Client: A proline, set in a helix among hydrophobic side chains, marks the site on my target, a Mur ligase domain-containing protein from Streptomyces.

The target sequence is: MAETAVPKITPSVLTGGPVDLSRVHFVGLGGMGMLPVARVCAERGFTVSGSDTQTSEGLEVLAGLGVTVHVGHGAAQVPPNTSAVVFTYAVGEDNPEICEARRRGVAVVHRSAVLDVLKCSPPIDTLMSALV

My starting minibinder, 72 residues long, is: QNFTKEQEDGLIFFYLFILFFAPRLTKSTLKKIKKIYDKYKNNVDLLFKKAIKLLKKHFKKTGRYSFFKSFF

Predicted complex (target, then binder):
């Protein structure tokens, strides 16, 4: 899974302060780039919501973990108490959920910022060894 | 080994990707994925290509290929 080097969306977190992921909303939740991240967020006890243009078995897995899943994109899909909205580089600035987050002053962050929060110790080689 | 931020993010994502499927994988398949990781961790794109090929084989063998394919 390769992404372009230049993001389409300017992240709203520019000064390096901690991002509050306790109530996180994912734009494009059903994509292979988002499902694994959203699942771990849910398993760590974050309140997770997200949207995608269509249903899938992956979204059903997330719904079974308590993730709120919306089909379609729209400003109303972003829960009122959302603390951060997450995107990948494929999402444009005209996406209504991104626009809604910016209107509310809610942090709009790239998936990499979520990975930063999720990747506390141990090192990646240790995590991979533990799978076996 | 030192990874750039982008490489490290790719490897963390790879771990989360495998973890997503792990409840549906055998120990044998997980060991093969670890070997692929050890061999290809310096080239994240190739790492994913090799791992996806192995996962396809696993899910075809276990009758869950339609489930696996739904993520692509």
């Amino acid at each position: 899974m390769a992404e372009t080097a230049v993001p389409k969306i300017t992240p709203s977190v520019l000064t390096g302060g901690p991002v509050d992921l306790s109530r996180v909303h994912f734009v494009g939740l059903g994509g292979m780039g988002m499902l694994p991240v959203a699942r771990v967020c849910a398993e760590r006890g974050f309140t997770v919501s997200g949207s995608d243009t269509q249903t899938s078995e992956g979204l059903e897995v997330l719904a079974g973990l308590g993730v709120t899943v919306h089909v379609g994109h729209g400003a109303a899909q972003v829960p009122p108490n959302t603390s951060a909205v997450v995107f990948t580089y494929a999402v444009g600035e005209d996406n209504p959920e991104i626009c809604e987050a910016r209107r509310r002053g809610v942090a709009v962050v790239h998936r990499s910022a979520v990975l930063d929060v999720l990747k506390c110790s141990p090192p990646i080689d240790t995590l991979m060894s533990a799978l076996v | 080994q030192n990874f750039t931020k982008e490489q490290e993010d790719g490897l963390i994502f790879f771990y989360l990707f495998i973890l997503f499927f792990a409840p549906r994988l055998t120990k044998s398949t997980l060991k093969k994925i670890k070997k692929i990781y050890d061999k290809y961790k310096n080239n994240v794109d190739l790492l994913f290509k090799k791992a996806i090929k192995l996962l396809k084989k696993h899910f075809k063998k276990t009758g869950r290929y339609s489930f696996f394919k739904s993520f692509f």

Consultant: That proline is P36. The binder's first helix runs past it and past target L115, K119 and I124, while the second helix meets target M128 and the tail reaches target M32. All structures and outcomes here are computed rather than measured, and may be mistaken.

Client: The start is our working design, and every edit is to the binder. In the first helix, Y15 rests against target I124, L127, M128 and L131. Is Y15V predicted to bind worse?

Consultant: Yes, far worse, and no reliable pose emerges. Valine is probably too short to span that patch, and its branching suits a helix poorly. Y15 stays.

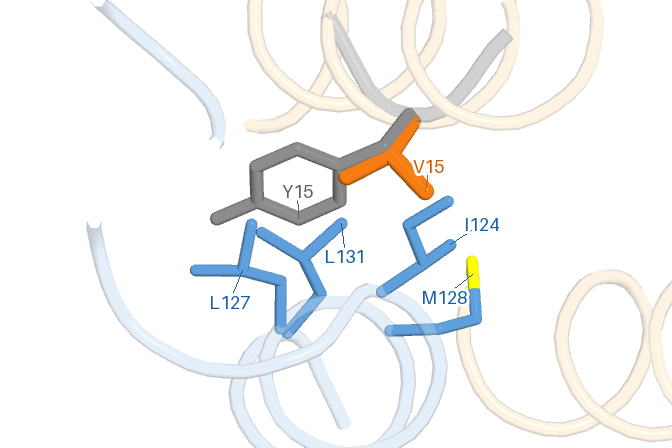
Y15V is shown with the old side chain gray, the new one orange, and target I124, L127, M128 and L131 blue. In every panel, a dashed line is a polar contact in that particular model; only those that persist from model to model count as bonds in the text.

Client: Further along, F20 touches target L35, P36 and R39, with a backbone hydrogen bond to R39. Is it correct to say F20W outperforms the working design?

Consultant: Correct; it is predicted to bind better. W20 still touches those three and adds target M32, G58, V61 and L62. The larger ring seems to bridge two target helices. W20 is carried forward.

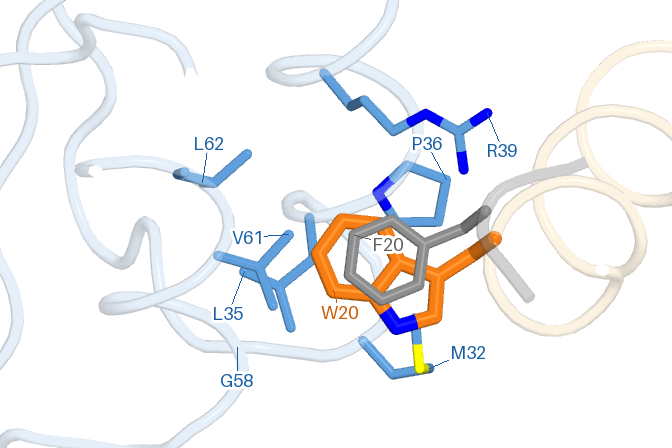
F20W is shown among target M32, L35, P36, R39, G58, V61 and L62.

Client: The next candidate pairs F13Q with Y15R. F13 contacts target G33, P36, V37 and R111, and Y15 covers the patch around target M128. Is predicted binding tighter or looser?

Consultant: Tighter. The pose shifts, Q13 hydrogen-bonds to target R111 and the G33 backbone, and R15 lies against target I124 and M128. Binder K5 and D9 gain hydrogen bonds to target S112. Glutamine may satisfy polar groups that phenylalanine cannot, but neither edit can take sole credit. Both are kept.

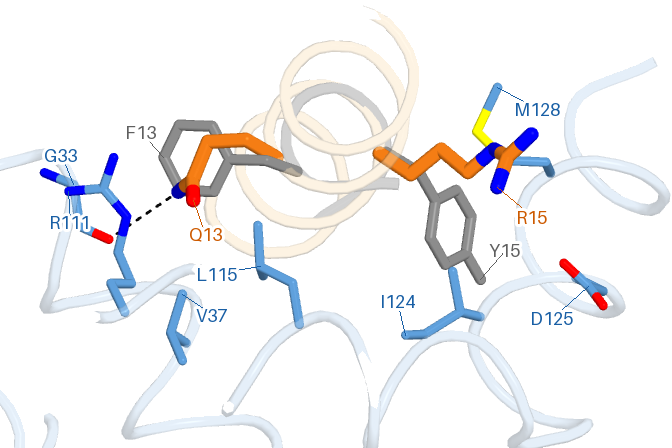
F13Q and Y15R are shown with target G33, R111, I124 and M128.

Client: Consider E8K, L16R, L30S and Y37L. E8 grazes target K119, and L16 sits on target P36, V37, V40 and I124. In the second helix, L30 meets target L131 and Y37 meets target M128. Would this outcompete the working design?

Consultant: No, it would plausibly lose by a wide margin, with no dependable pose predicted. Burying arginine among hydrophobic residues is one possible cause among four edits. None is kept.

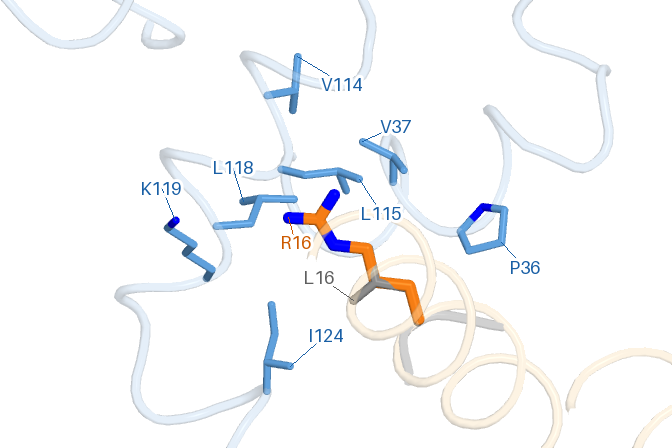
L16R is laid onto the earlier design's pose, near target P36, V37, L115 and I124.

Client: What about I12L, L19N, R24Y and Y37D? I12 touches target L115 and K119, and L19 touches target L127 and makes a backbone hydrogen bond to R39. R24 has no steady partner, and Y37 meets target M128. Is binding predicted to be worse?

Consultant: No, better. L12 adds target L118 and I124, while N19 hydrogen-bonds to target E43 and touches L131. Y24 only brushes target V61, and D37 still meets M128. Binder R15 also gains a hydrogen bond to the target's I124 backbone. Fuller packing and new polar bonds may both contribute. All four edits join the working design.

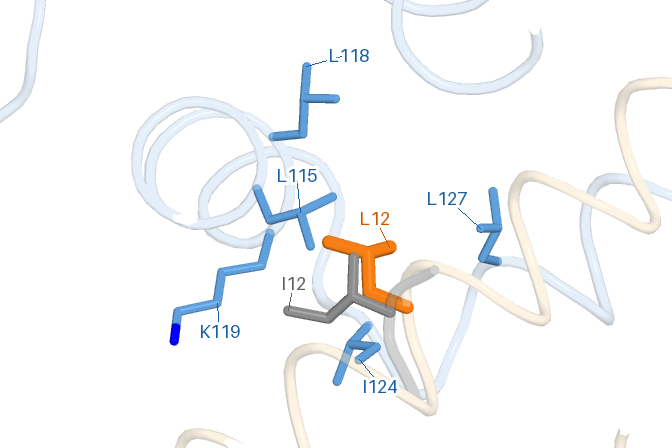
I12L is shown with target L115, L118, K119, I124 and L127.

Client: Besides that bond, R15 now lies along target I124, L127 and M128, and S70, in the fourth helix, hydrogen-bonds to target E57. Does R15M with S70N outperform the working design?

Consultant: No, it is predicted to underperform badly. The pose shifts, M15 touches target D125 and M128, and N70 bonds to target E57 backbone to backbone. Methionine's side chain cannot donate arginine's hydrogen bond, which may matter, though S70N could share the blame. Both are dropped.

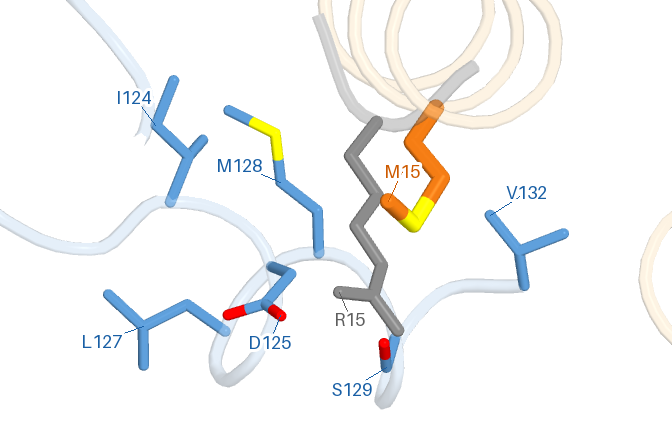
R15M is shown with target I124, D125, L127 and M128.

Client: Take D9G, R15L, F17H and F48L. D9 bonds to target S112 and touches L115, R15 bonds to target I124, F17 skims target P36, and F48, in the third helix, has no steady contact. Tighter or looser?

Consultant: Much looser in the prediction, with no trustworthy pose. Two hydrogen-bonding side chains disappear and glycine may weaken the first helix, but those effects cannot be separated. The working design stands.

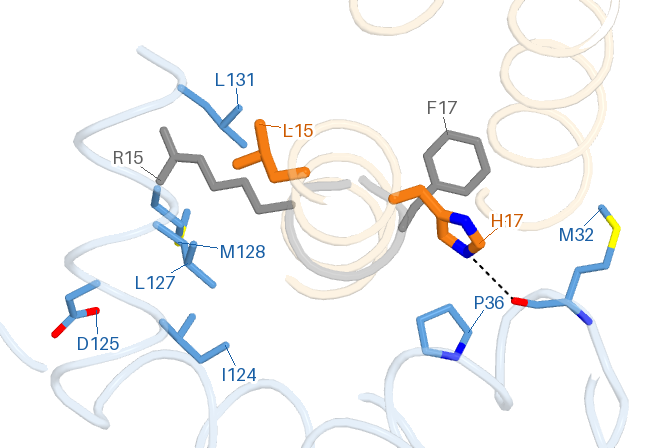
R15L and F17H are shown with target M32, P36, I124 and M128.

Client: I33, in the second helix, hardly reaches target M128, and the terminal F72 rests on target M32. Would I33F with F72L outcompete the working design?

Consultant: No, it is expected to lose. F33 gains no real contact, L72 only grazes target M32, and binder F71 leaves target L35. The terminal ring may help seat the tail, although its edit is not isolated. Neither is kept.

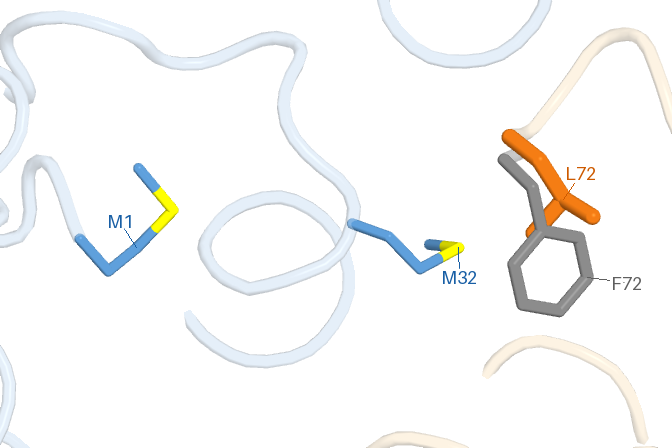
F72L is shown with target M1 and M32.

Client: Now R15Y, N19S, W20H and L30K. R15 and N19 bond to target I124 and E43 respectively, W20 spans target L35 to L62 across two helices, and L30 brushes target L131 and V132. Is this candidate worse?

Consultant: Yes, far worse by prediction. Y15 touches target M128 and L131, K30 skims L131, and S19 and H20 both hydrogen-bond to target R39. H20 contacts nothing else, so the new bonds probably cannot repay the lost packing and earlier bonds. Nothing carries forward.

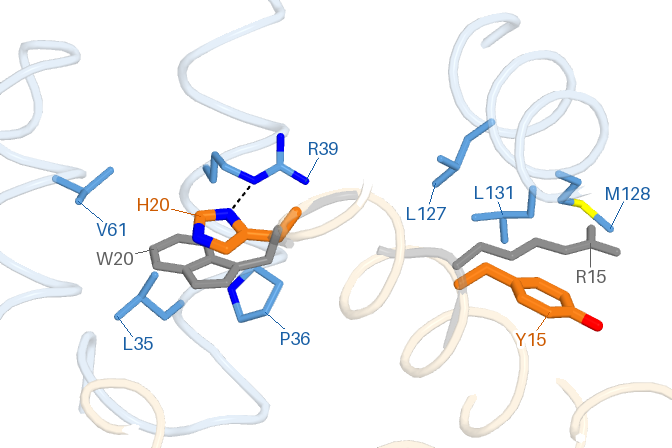
W20H and R15Y are shown with target P36, R39, M128 and L131.

Client: Another candidate has K5E, L12M, Q13E and L30F. K5 bonds to target S112 and forms a salt bridge with D116. L12 nestles by target L115 and L118, Q13 bonds to target G33 and R111, and L30 brushes target L131. Is it fair to say this outperforms the working design?

Consultant: No, it is predicted to underperform. M12 adds target L127, E13 pairs with target R111, and F30 covers target M128, L131 and V132. But E5 has no steady partner, and binder E8 and D9 lose contacts. Repulsion from target D116 may loosen that end of the helix. The edits are dropped.

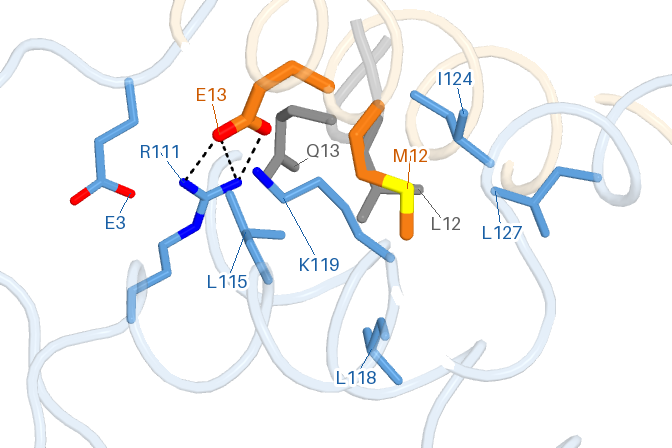
L12M and Q13E are shown with target R111, L115, L118 and L127.

Client: Suppose we combine L16W, F17V, L30W and F67T. L16 sits on target P36, V37 and V40, while F17, L30 and the fourth helix's F67 lightly touch target P36, L131 and E57 respectively. Tighter or looser?

Consultant: Far looser as modelled, with no convincing pose. Tryptophan may be too bulky at position 16, the only closely packed position of the four, but that is inference. The working design is unchanged.

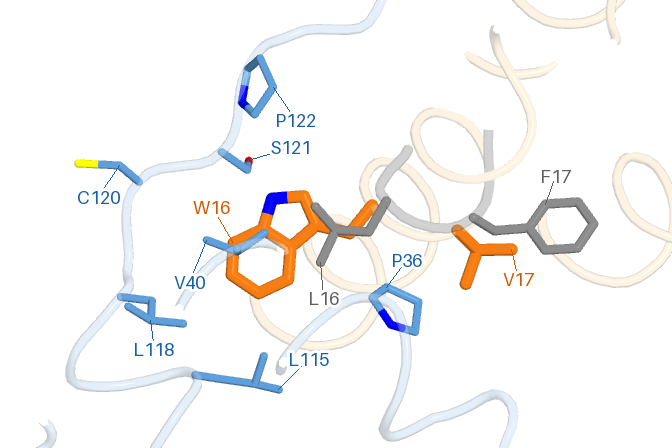
L16W and F17V are shown with target P36, V40, L115 and L118.

Client: Would L16H alone, replacing that leucine against target P36, V37 and V40, outcompete the working design?

Consultant: No, it is expected to lose heavily, and it has no reliable pose. As a single edit, it points directly at position 16. A polar ring probably gives up water there without finding hydrogen-bond partners. L16 stays.

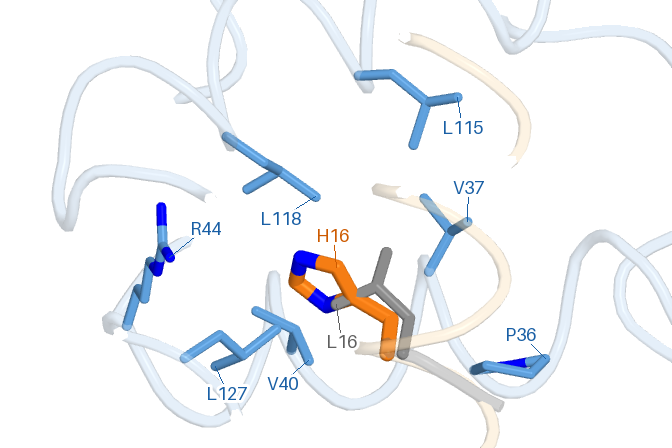
L16H is laid onto the earlier design's pose, near target P36, V37, V40 and L115.

Client: K5R and L16I change the lysine that holds target S112 and D116, and the same leucine on target P36, V37 and V40. Is predicted binding worse?

Consultant: Yes, it is worse. R5 keeps the salt bridge but not the bond to target S112. I16 keeps leucine's partners, yet binder D9 and Q13 lose their bonds to target S112 and G33. Either change of shape might nudge the helix. Neither is kept.

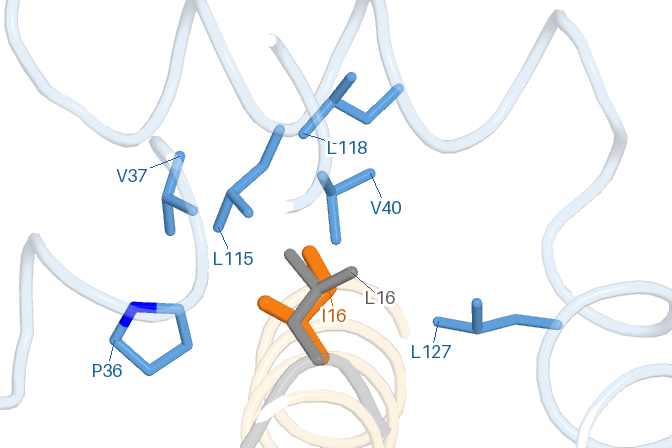
L16I is shown with target P36, V37, V40 and L115.

Client: W20 lies against target L35, P36, R39, G58, V61 and L62. Is it correct to say W20M outperforms the working design?

Consultant: Incorrect; it is predicted to underperform. M20 retains target L35, P36 and R39 but misses G58, V61 and L62. This supports the idea that a broad ring is useful for reaching both helices. W20 stays.

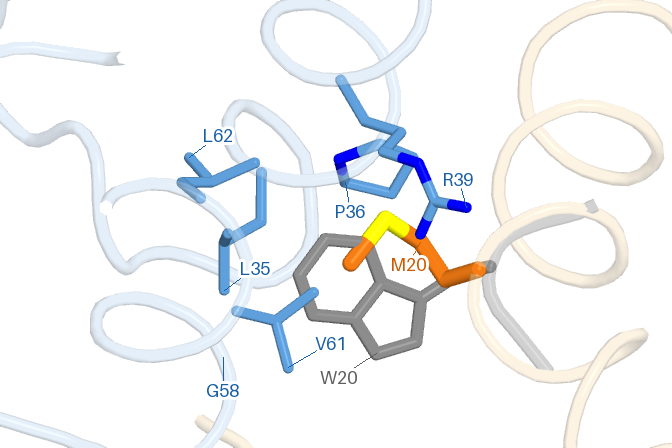
W20M is shown with target L35, P36, R39, G58, V61 and L62.

Client: L16F with W20F replaces both the leucine on target P36, V37 and V40 and that bridging tryptophan. Tighter or looser?

Consultant: Looser, by prediction. F16 adds target L115, L118 and L127, but F20 misses target G58 and L62. Given the earlier result for F20W, the smaller ring at position 20 is the likelier cause. Both are dropped.

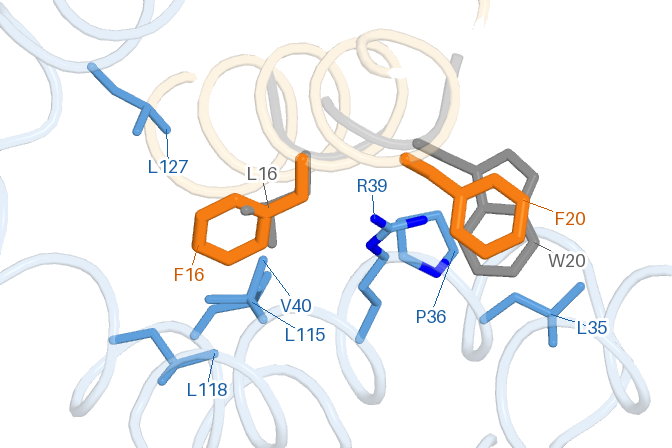
W20F and L16F are shown with target L35, P36, R39, V40 and L118.

Client: Next are D9I, L12M, R15L and F48I. D9 bonds to target S112, L12 fits among target L115, L118, K119 and I124, R15 bonds to target I124, and F48 has no steady partner. Would this outcompete the working design?

Consultant: No, it would plausibly lose by a lot, and the prediction settles on no pose. Removing the hydrogen bonds at positions 9 and 15 is again a suspect, with no contacts to confirm it. None is kept.

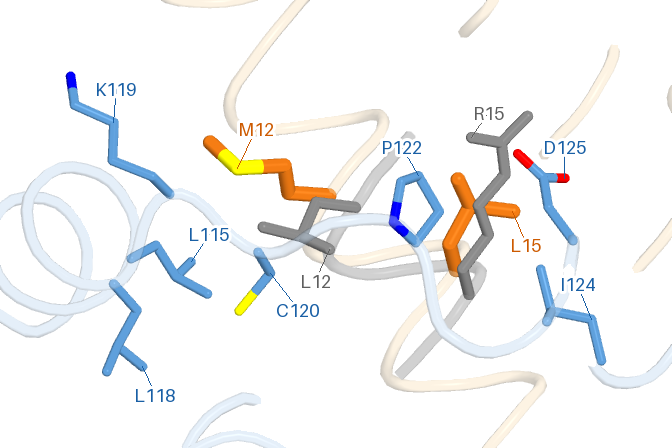
R15L and L12M are shown with target L115, L118, K119 and I124.

Client: R15F and L16V replace the arginine bonded to target I124 and the leucine on target P36, V37 and V40. Is that pair worse?

Consultant: Yes, it is predicted to bind far worse. F15 touches target L127, M128 and L131 without the backbone bond, and V16 keeps leucine's partners. Binder K5 and D9 both release target S112. The missing bonds and a smaller side chain at position 16 may each cost something. The working design stands.

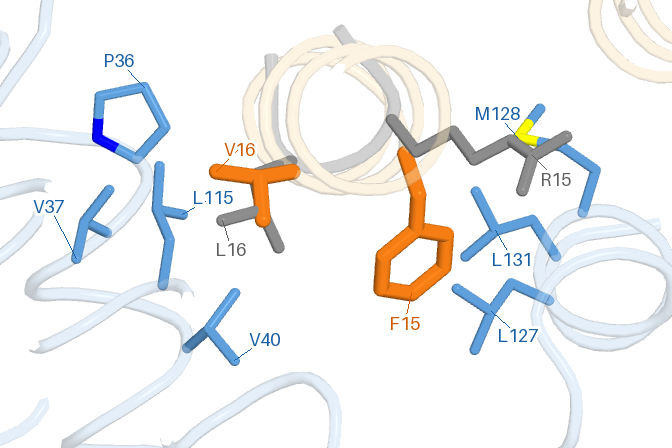
R15F and L16V are shown with target P36, V37, V40, L127, M128 and L131.

Client: And L16F with F48Y? L16 has those same partners, target P36, V37 and V40, and F48 has no steady one. Does it outperform the working design?

Consultant: No, predicted performance is about on par. F16 adds target L115 and L118, while binder L12 loses L118 and Y48 makes no steady contact. Phenylalanine seems to fit, perhaps by taking over packing from its neighbour. The edits are not adopted.

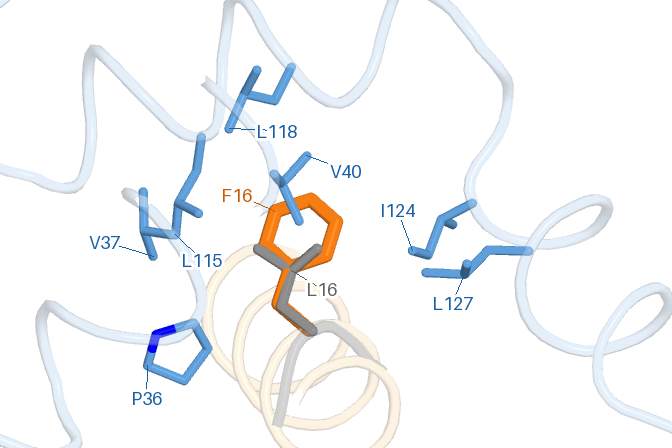
L16F is shown with target P36, V37, V40, L115 and L118.

Client: Which design comes out best overall?

Consultant: The one carrying I12L, F13Q, Y15R, L19N, F20W, R24Y and Y37D. It is predicted to bind far better than the start, with a confidently modelled interface.

Its sequence is: QNFTKEQEDGLLQFRLFINWFAPYLTKSTLKKIKKIDDKYKNNVDLLFKKAIKLLKKHFKKTGRYSFFKSFF

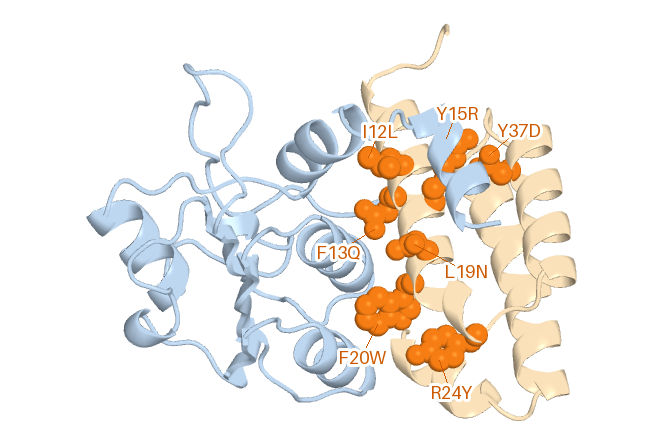
The whole final complex is shown with the target pale blue, the binder pale orange, and side chains that differ from the start as orange spheres.

Client: So what does this target want from a binder?

Consultant: The predictions favor a first helix with a well-fitted hydrophobic face. Tryptophan at position 20 reaches from target P36 to V61 and L62, and does better than phenylalanine or methionine. Position 16 suits leucine against target P36, V37 and V40, with phenylalanine apparently tolerated. L12 fits beside target L115 and L118, and the tail's F71 and F72 cover target M32.

Around that face they favor specific polar partners, though this evidence comes from combined edits. Binder K5 pairs with target D116 and joins D9 in bonding to target S112. Q13 bonds to target G33 and R111, and N19 to target E43. R15 offers both a long side chain for packing and a hydrogen bond to the target's I124 backbone.

They argue most directly against valine at position 15, histidine at 16 and a smaller side chain at 20. More tentatively, avoid replacing R15, putting arginine, tryptophan or a beta-branched residue at 16, or removing the hydrogen-bonding groups of K5 and D9.